# Changing a nanobody against a Sphingomonas LprI domain protein

The target is a lysozyme inhibitor LprI N-terminal domain-containing protein from Sphingomonas: MCRDDGLAALDRQMASVYGSAVADADDSQRYILRQTARRFYAFRDNCGSAACIAGAYRDRISEIRDIMNGDWTPPR

The starting nanobody, numbered sequentially rather than by an antibody scheme, is: QVQLQESGGGLVQAGGSLRLSCAASGNTSRIYLMGWYRQAPGKERELVASITRGGVTYYADSVKGRFTISRDNAKNTVYLQMNSLKPEDTAVYYCAASRRFHWLGVLSDETDYDYWGQGTQVTVSS

Predicted complex (target, then binder):
């Protein structure tokens, strides 16, 4: 994790996007942000490669933005 | 509404290669997941490979090591590079897409996909 500069950059980007989102969120958005964060970390921690982790971070950044824009579609 | 158009199918000898393409058009901004299903005569449709917008991939065991899925988000296009083809790979290949965001890592249920292409025939002769 800490030895891959690309993953570290993605982690910092996600942290910034998440922090801004939480600051702007209403109660419903904040609840969704927290629930989806737990699911993201569970998925990331089971990735078997740096490529999987990088993809997961990119997907998480998109997810946070969709939650704040009202565009997020939950899984079935 | 999203339209999916497959191309690249055809007839190839066993051991050969084909590259399938699927271009998405219409309201594509929220497509999270794209992938390929296939259906051989008399069989149920099965998931072959999928890729998320962020690049997380899945492959069926029967194609691992032989098929590679990739995605160009700028062109809204997904590709399936099929190498070392076998007669058992003969099928109609369908492109599918979903707007649903989830972290389970595997989308195997057809009902998770909102949009489907019309299919492209791949025939692998012995």
């Amino acid at each position: 994790m800490c030895r891959d500069d690309g993953l570290a950059a993605l982690d910092r980007q996600m942290a910034s996007v998440y922090g801004s989102a939480v600051a702007d969120a209403d109660d419903s958005q904040r609840y969704i942000l927290r629930q989806t964060a737990r699911r993201f970390y569970a998925f990331r921690d089971n990735c078997g490669s740096a490529a999987c982790i990088a993809g997961a971070y990119r997907d998480r950044i998109s997810e946070i933005r969709d939650i704040m824009n009202g565009d997020w579609t939950p899984p079935r | 509404q999203v339209q999916l158009q497959e191309s690249g199918g055809g007839l190839v000898q066993a051991g050969g290669s084909l590259r399938l393409s699927c271009a998405a058009s219409g309201n594509t901004s929220r497509i999270y997941l794209m992938g390929w299903y296939r259906q051989a005569p008399g069989k149920e449709r099965e998931l072959v490979a999928s890729i998320t917008r962020g690049g997380v991939t899945y492959y069926a065991d029967s194609v691992k090591g032989r098929f590679t899925i990739s995605r160009d988000n700028a062109k809204n296009t997904v590709y399936l590079q099929m190498n070392s083809l076998k007669p058992e790979d003969t099928a109609v290949y369908y492109c599918a897409a979903s707007r649903r965001f989830h972290w389970l890592g595997v989308l195997s249920d057809e009902t998770d996909y909102d949009y489907w292409g019309q299919g492209t025939q791949v025939t692998v002769s012995s």

Every structure and outcome here is a computer prediction, not a lab measurement.

## T52Y and W103Y

Is the T52Y/W103Y mutant better than the starting design, worse, or tied? Far worse, by prediction. The binder's T52, in CDR2, hydrogen-bonds to target D59. Its W103, in CDR3, lies against target R39, F40, F43, A56, D59, R60 and E63, and hydrogen-bonds to E63. The mutant cannot be placed reliably on the target, so neither tyrosine can be singled out. The start remains the incumbent, the best design so far.

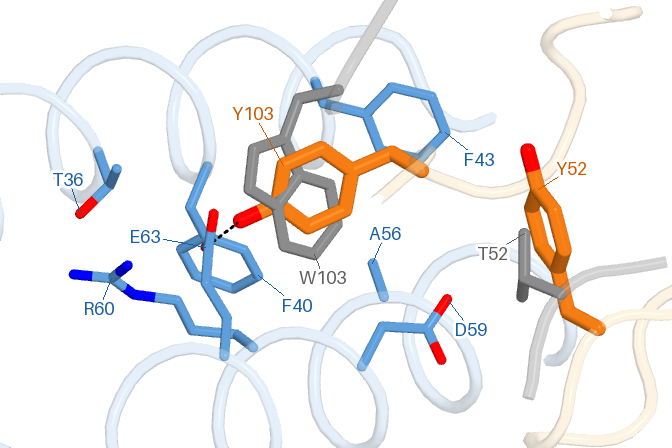
T52Y and W103Y, with old side chains in gray, new ones in orange, and target residues including F40, F43, D59 and E63 in blue. In every panel, a dashed line is a polar contact in that particular model; the description keeps to bonds found in a majority of the models.

## W103R

Does W103R help or hurt? It is predicted to hurt. Arginine keeps only target R39 from tryptophan's contacts and adds P75, while binder L104 picks up target F43. A flexible, charged chain is probably a poor substitute for a broad ring among these helical side chains.

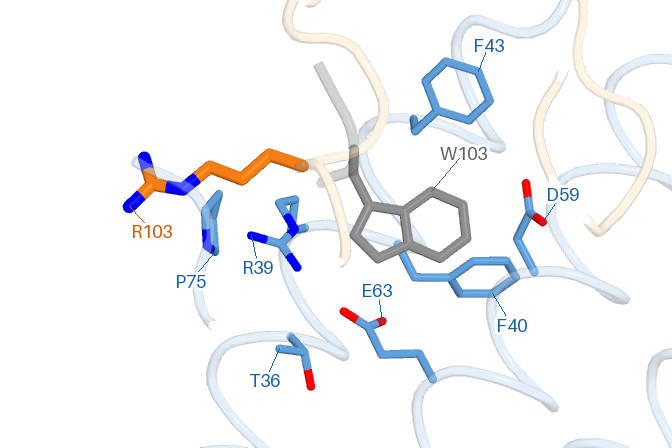
W103R with target R39, F40, F43, E63 and P75.

## T52K and G54Y

Tighter or looser binding after T52K and G54Y? Much looser, the prediction says. In the incumbent's CDR2, T52 bonds to target D59, and the G54 backbone bonds to target R58 and D59. No dependable structure emerges for the mutant complex. Two long side chains may crowd this close approach, even though lysine's charge would seem to suit D59.

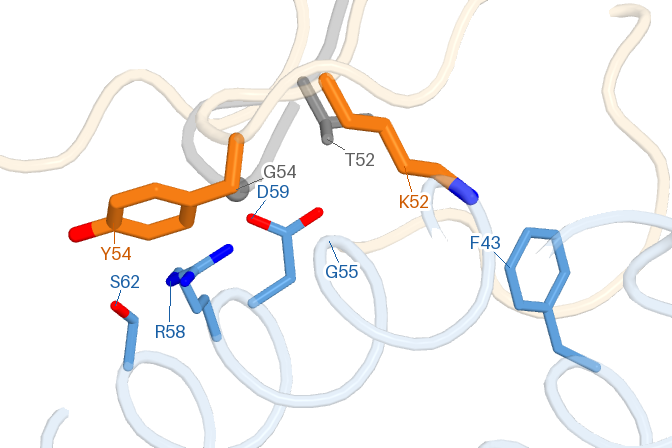
T52K and G54Y near target G55, R58 and D59.

## F101Y and H102P

Do F101Y and H102P make a better design, a worse one, or a tie? A better one in the model, and this mutant becomes the incumbent. Tyrosine keeps phenylalanine's packing against target D59, S62 and E63, and trades a backbone bond with target T73 for a hydrogen bond to the E63 backbone. Proline gives up histidine's contact with target P75 but may stiffen CDR3. Either change could be responsible.

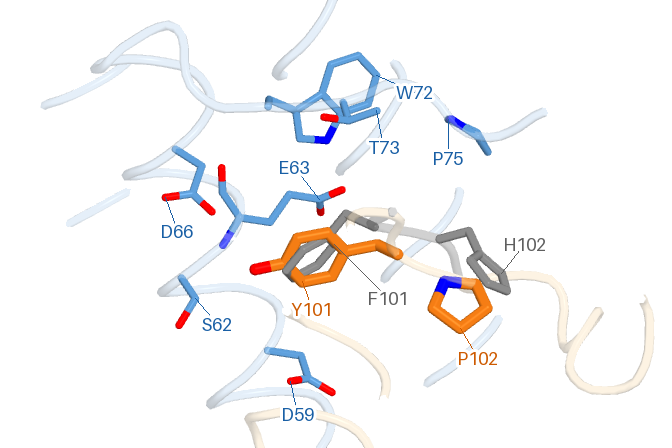
F101Y and H102P with target D59, S62, E63, T73 and P75.

## T52S

Does T52S help or hurt the new incumbent? It hurts, as computed. Serine still hydrogen-bonds to target D59, so the contacts don't explain the loss. Threonine's extra methyl group may help hold the hydroxyl in position.

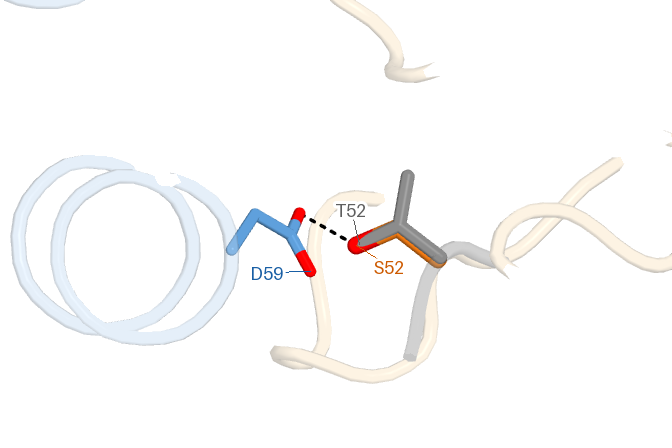
T52S beside target D59.

## R30H and G54H

Should we expect tighter or looser binding from R30H and G54H? Much looser. In CDR1, H30 still touches target D71 but loses arginine's salt bridge to it. In CDR2, H54 packs against target G55, R58 and D59 and bonds to D59, but glycine's backbone bond to R58 disappears. The added contacts evidently don't compensate, though the damage can't be divided between the two changes.

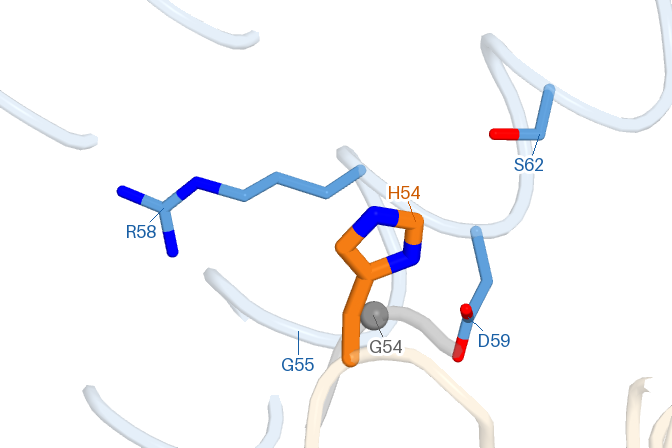
G54H with target G55, R58, D59 and S62.

## T111D

Better, worse or a tie for T111D? A predicted tie, so the incumbent stays. Aspartate keeps this CDR3 position's backbone bond to target R76 without forming a salt bridge. Elsewhere, binder T52, Y101 and P102 gain contacts, while binder W103 loses its packing against target F40, F43 and A56. These shifts may cancel.

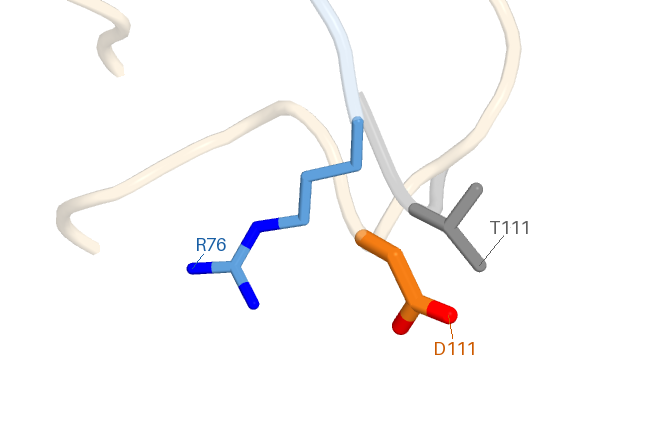
T111D beside target R76.

## L104G

Does L104G help or hurt? The model says it hurts. This CDR3 leucine rests against target R39, whereas glycine only grazes target F43. Removing the side chain probably costs packing, and may also loosen the loop next to binder W103.

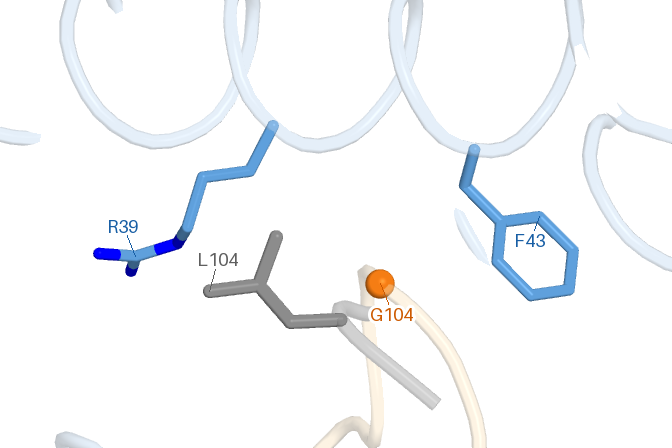
L104G with target R39 and F43.

## Y101E

Is binding tighter or looser after Y101E? Much looser, by prediction. Glutamate touches target E63 and W72, but loses tyrosine's packing against D59 and S62 and its bond to the E63 backbone. It also brings a negative charge close to target D66. Losing the ring and adding repulsion probably both count on this acidic surface.

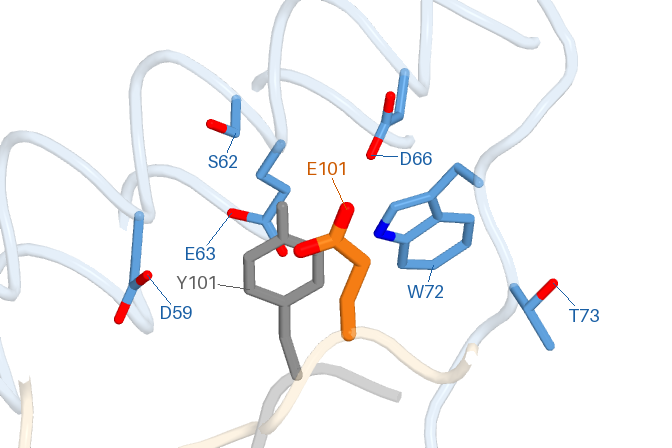
Y101E with target D59, S62, E63, D66 and W72.

## Y32K and T111D

Do Y32K and T111D come out better, worse or tied? Better in the prediction, and both carry forward. In CDR1, lysine replaces tyrosine's packing and hydrogen bond to target D66 with a salt bridge. Binder D111 keeps the backbone bond to target R76 and now packs against it, while binder V56 gains target A56. Since T111D alone tied, the lysine's charge pairing is the likelier cause, although the two changes may cooperate.

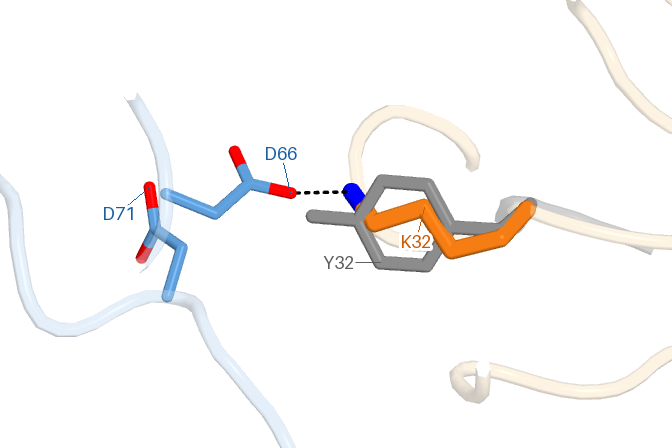
Y32K with target D66 and D71.

## Y101L and D111V

Do Y101L and D111V help or hurt? They are predicted to hurt badly. Leucine still touches target D59 and E63, but loses tyrosine's packing against S62 and W72 and its hydrogen bonds to D66 and the E63 backbone. Valine at 111 lets go of target R76. With both parts of CDR3 losing contacts, neither change takes sole blame.

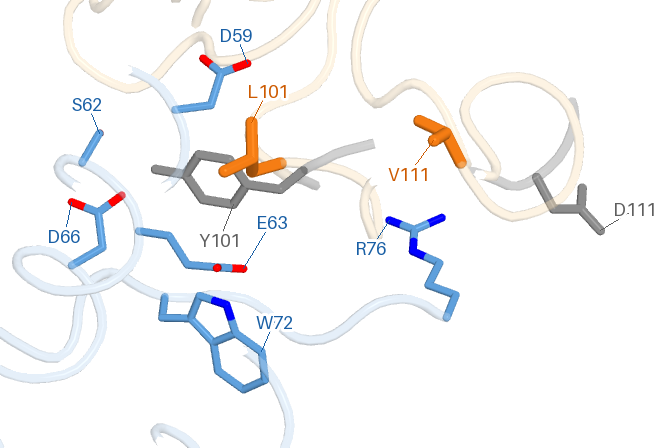
Y101L and D111V with target D59, S62, E63, D66, W72 and R76.

## G54S and D112Y

Tighter or looser with G54S and D112Y? Looser, as modelled. Serine touches target G55 and bonds to D59 but, like histidine earlier, loses the backbone bond to R58. Tyrosine at 112, in CDR3, gives up aspartate's salt bridge to target R76 and finds no lasting replacement. Binder V56 also loses target A56. Glycine may suit this close fit best, but position 54 never changes alone.

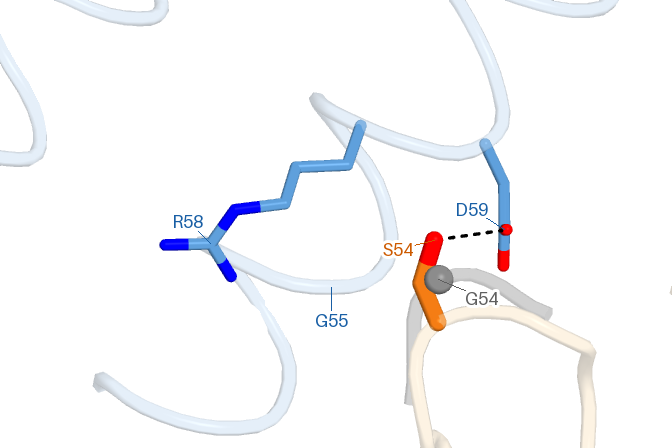
G54S with target G55, R58 and D59.

## R30Q and D112N

Is the R30Q/D112N mutant better, worse or tied? Tied in the model, so neither change is kept. The binder loses two salt bridges, from R30 to target D71 and from D112 to target R76. However, asparagine packs against R76 and bonds to its backbone, and binder R100 gains target P74. Neither bridge appears essential, perhaps because the new contacts compensate.

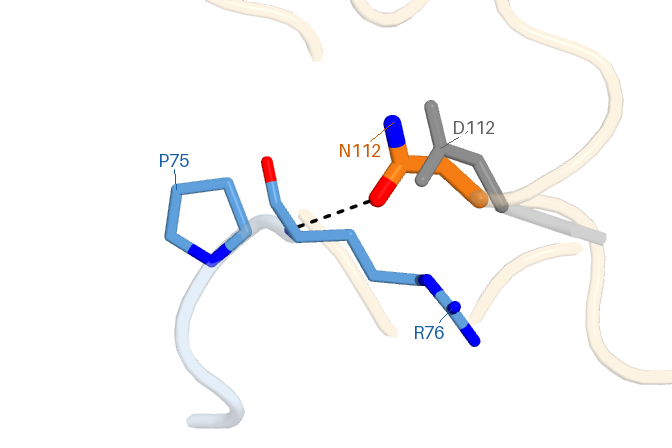
D112N with target P75 and R76.

## Y101K

Does Y101K help or hurt? It hurts badly, by prediction. Lysine might seem a natural partner for the target's D59, E63 and D66, yet it forms no salt bridge and touches only D59. Binder V56 and D111 lose packing too. With both charges faring poorly at 101, the site appears to reward a ring's shape more than charge.

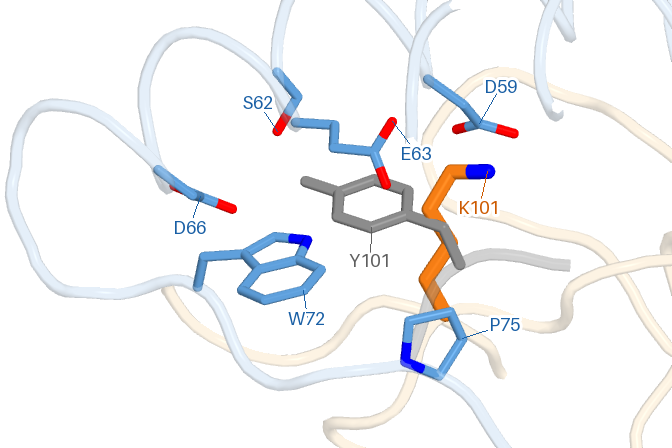
Y101K with target D59, S62, E63, D66 and W72.

## D109R

Is predicted binding tighter or looser after D109R? Neither, really. This CDR3 position has no persistent target contact as aspartate or arginine, which probably explains why reversing its charge matters so little. The incumbent stays.

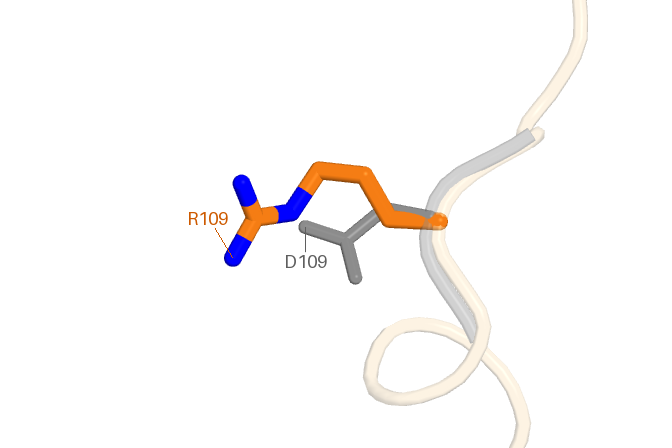
D109R, with no target residue close enough to be drawn.

## V106D

Better, worse or a tie for V106D? Better, as computed, and it becomes the incumbent. Neither valine nor aspartate at this CDR3 position makes a stable target contact, but binder W103 gains a backbone hydrogen bond to target R39. The effect is presumably indirect, perhaps through the shape of the loop.

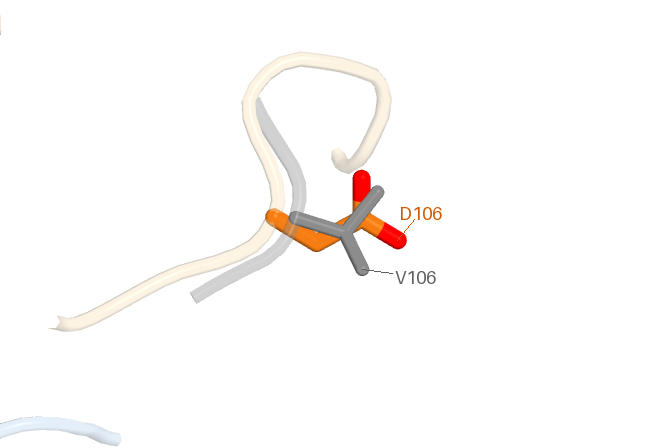
V106D, with no target residue near enough to show.

## Y101W and D112E

Do Y101W and D112E help or hurt? The prediction is that they hurt. Tryptophan keeps the packing against target D59, S62 and E63, but loses W72 and tyrosine's hydrogen bonds to D66 and the S62 and E63 backbone. Glutamate touches target R76 without aspartate's salt bridge. Binder W103 also loses target A56 and its new bond to R39. Both swaps look conservative, yet each gives up polar contacts, and either could explain the drop.

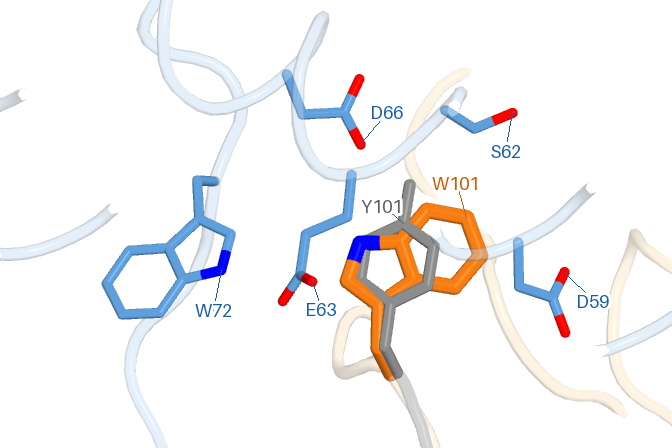
Y101W with target D59, S62, E63, D66 and W72.

## L104Q and D114Y

Tighter or looser after L104Q and D114Y? Looser, in the model. Binder L104 now packs against target W72 and P75, and glutamine trades that for a bond to the target's T73 backbone. Position 114, in CDR3, has no steady partner before or after. Binder D109 gains a salt bridge to target R76, but W103 loses its bond to target R39. The lost nonpolar packing is a plausible cause, though D114Y may contribute.

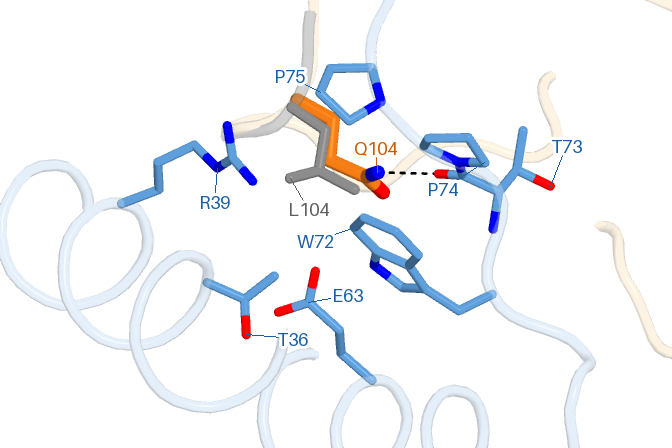
L104Q with target W72, T73 and P75.

## L104Y and D111E

Are L104Y and D111E better, worse or a tie? Worse, by prediction. Tyrosine keeps target P75, adds R39 and E63 and bonds to E63, but loses W72. Glutamate retains the backbone bond to target R76. Binder Y101 gains a bond to target S62, while R100 and W103 lose theirs to target P74 and R39. The larger residue at 104 may displace the loop, although D111E can't be excluded.

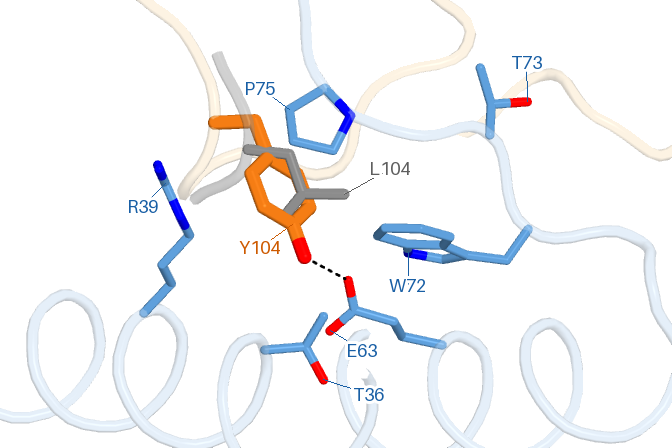
L104Y with target R39, E63, W72 and P75.

## What the predictions favor

The best design carries Y32K, F101Y, H102P, V106D and T111D. It is predicted to be far better than the start, with a confidently modelled interface: QVQLQESGGGLVQAGGSLRLSCAASGNTSRIKLMGWYRQAPGKERELVASITRGGVTYYADSVKGRFTISRDNAKNTVYLQMNSLKPEDTAVYYCAASRRYPWLGDLSDEDDYDYWGQGTQVTVSS

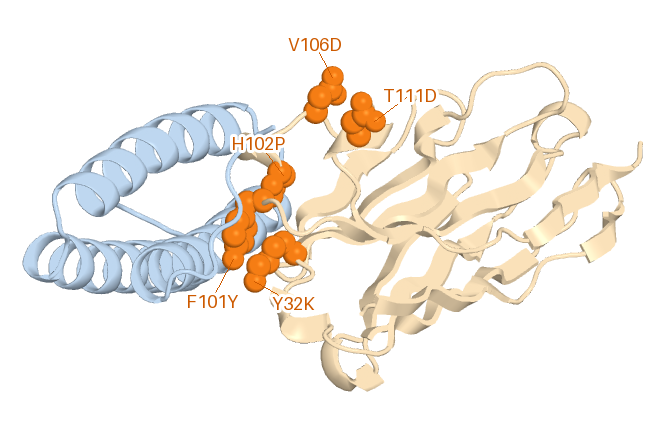
The final complex, with the target in pale blue, the binder in pale orange, and side chains that differ from the start as orange spheres.

The predictions favor two aromatic anchors in the binder's CDR3. W103 spans the target's helical surface, including F40, F43 and E63. Y101 lies over target D59, S62 and E63 and adds hydrogen bonds. Arginine at 103 and either charge at 101 are changes to avoid. Around these anchors, the best design has proline at 102, leucine at 104 against target W72 and P75, and aspartate at 106, which seems to help indirectly.

In CDR2, the models favor threonine at 52 to bond with target D59, and probably glycine at 54 so that the backbone can reach target R58 and D59. Every mutant with larger residues at these positions fares worse, though always with two changes at once.

Charge appears most useful where it has a specific partner, as binder K32 has in target D66. Binder D111 and D112 hold target R76, but some other small polar residues seem acceptable there, and position 109 tolerates a charge reversal. Above all, the predictions favor preserving the fit of the aromatic anchors and CDR2 over adding bulk to gain contacts.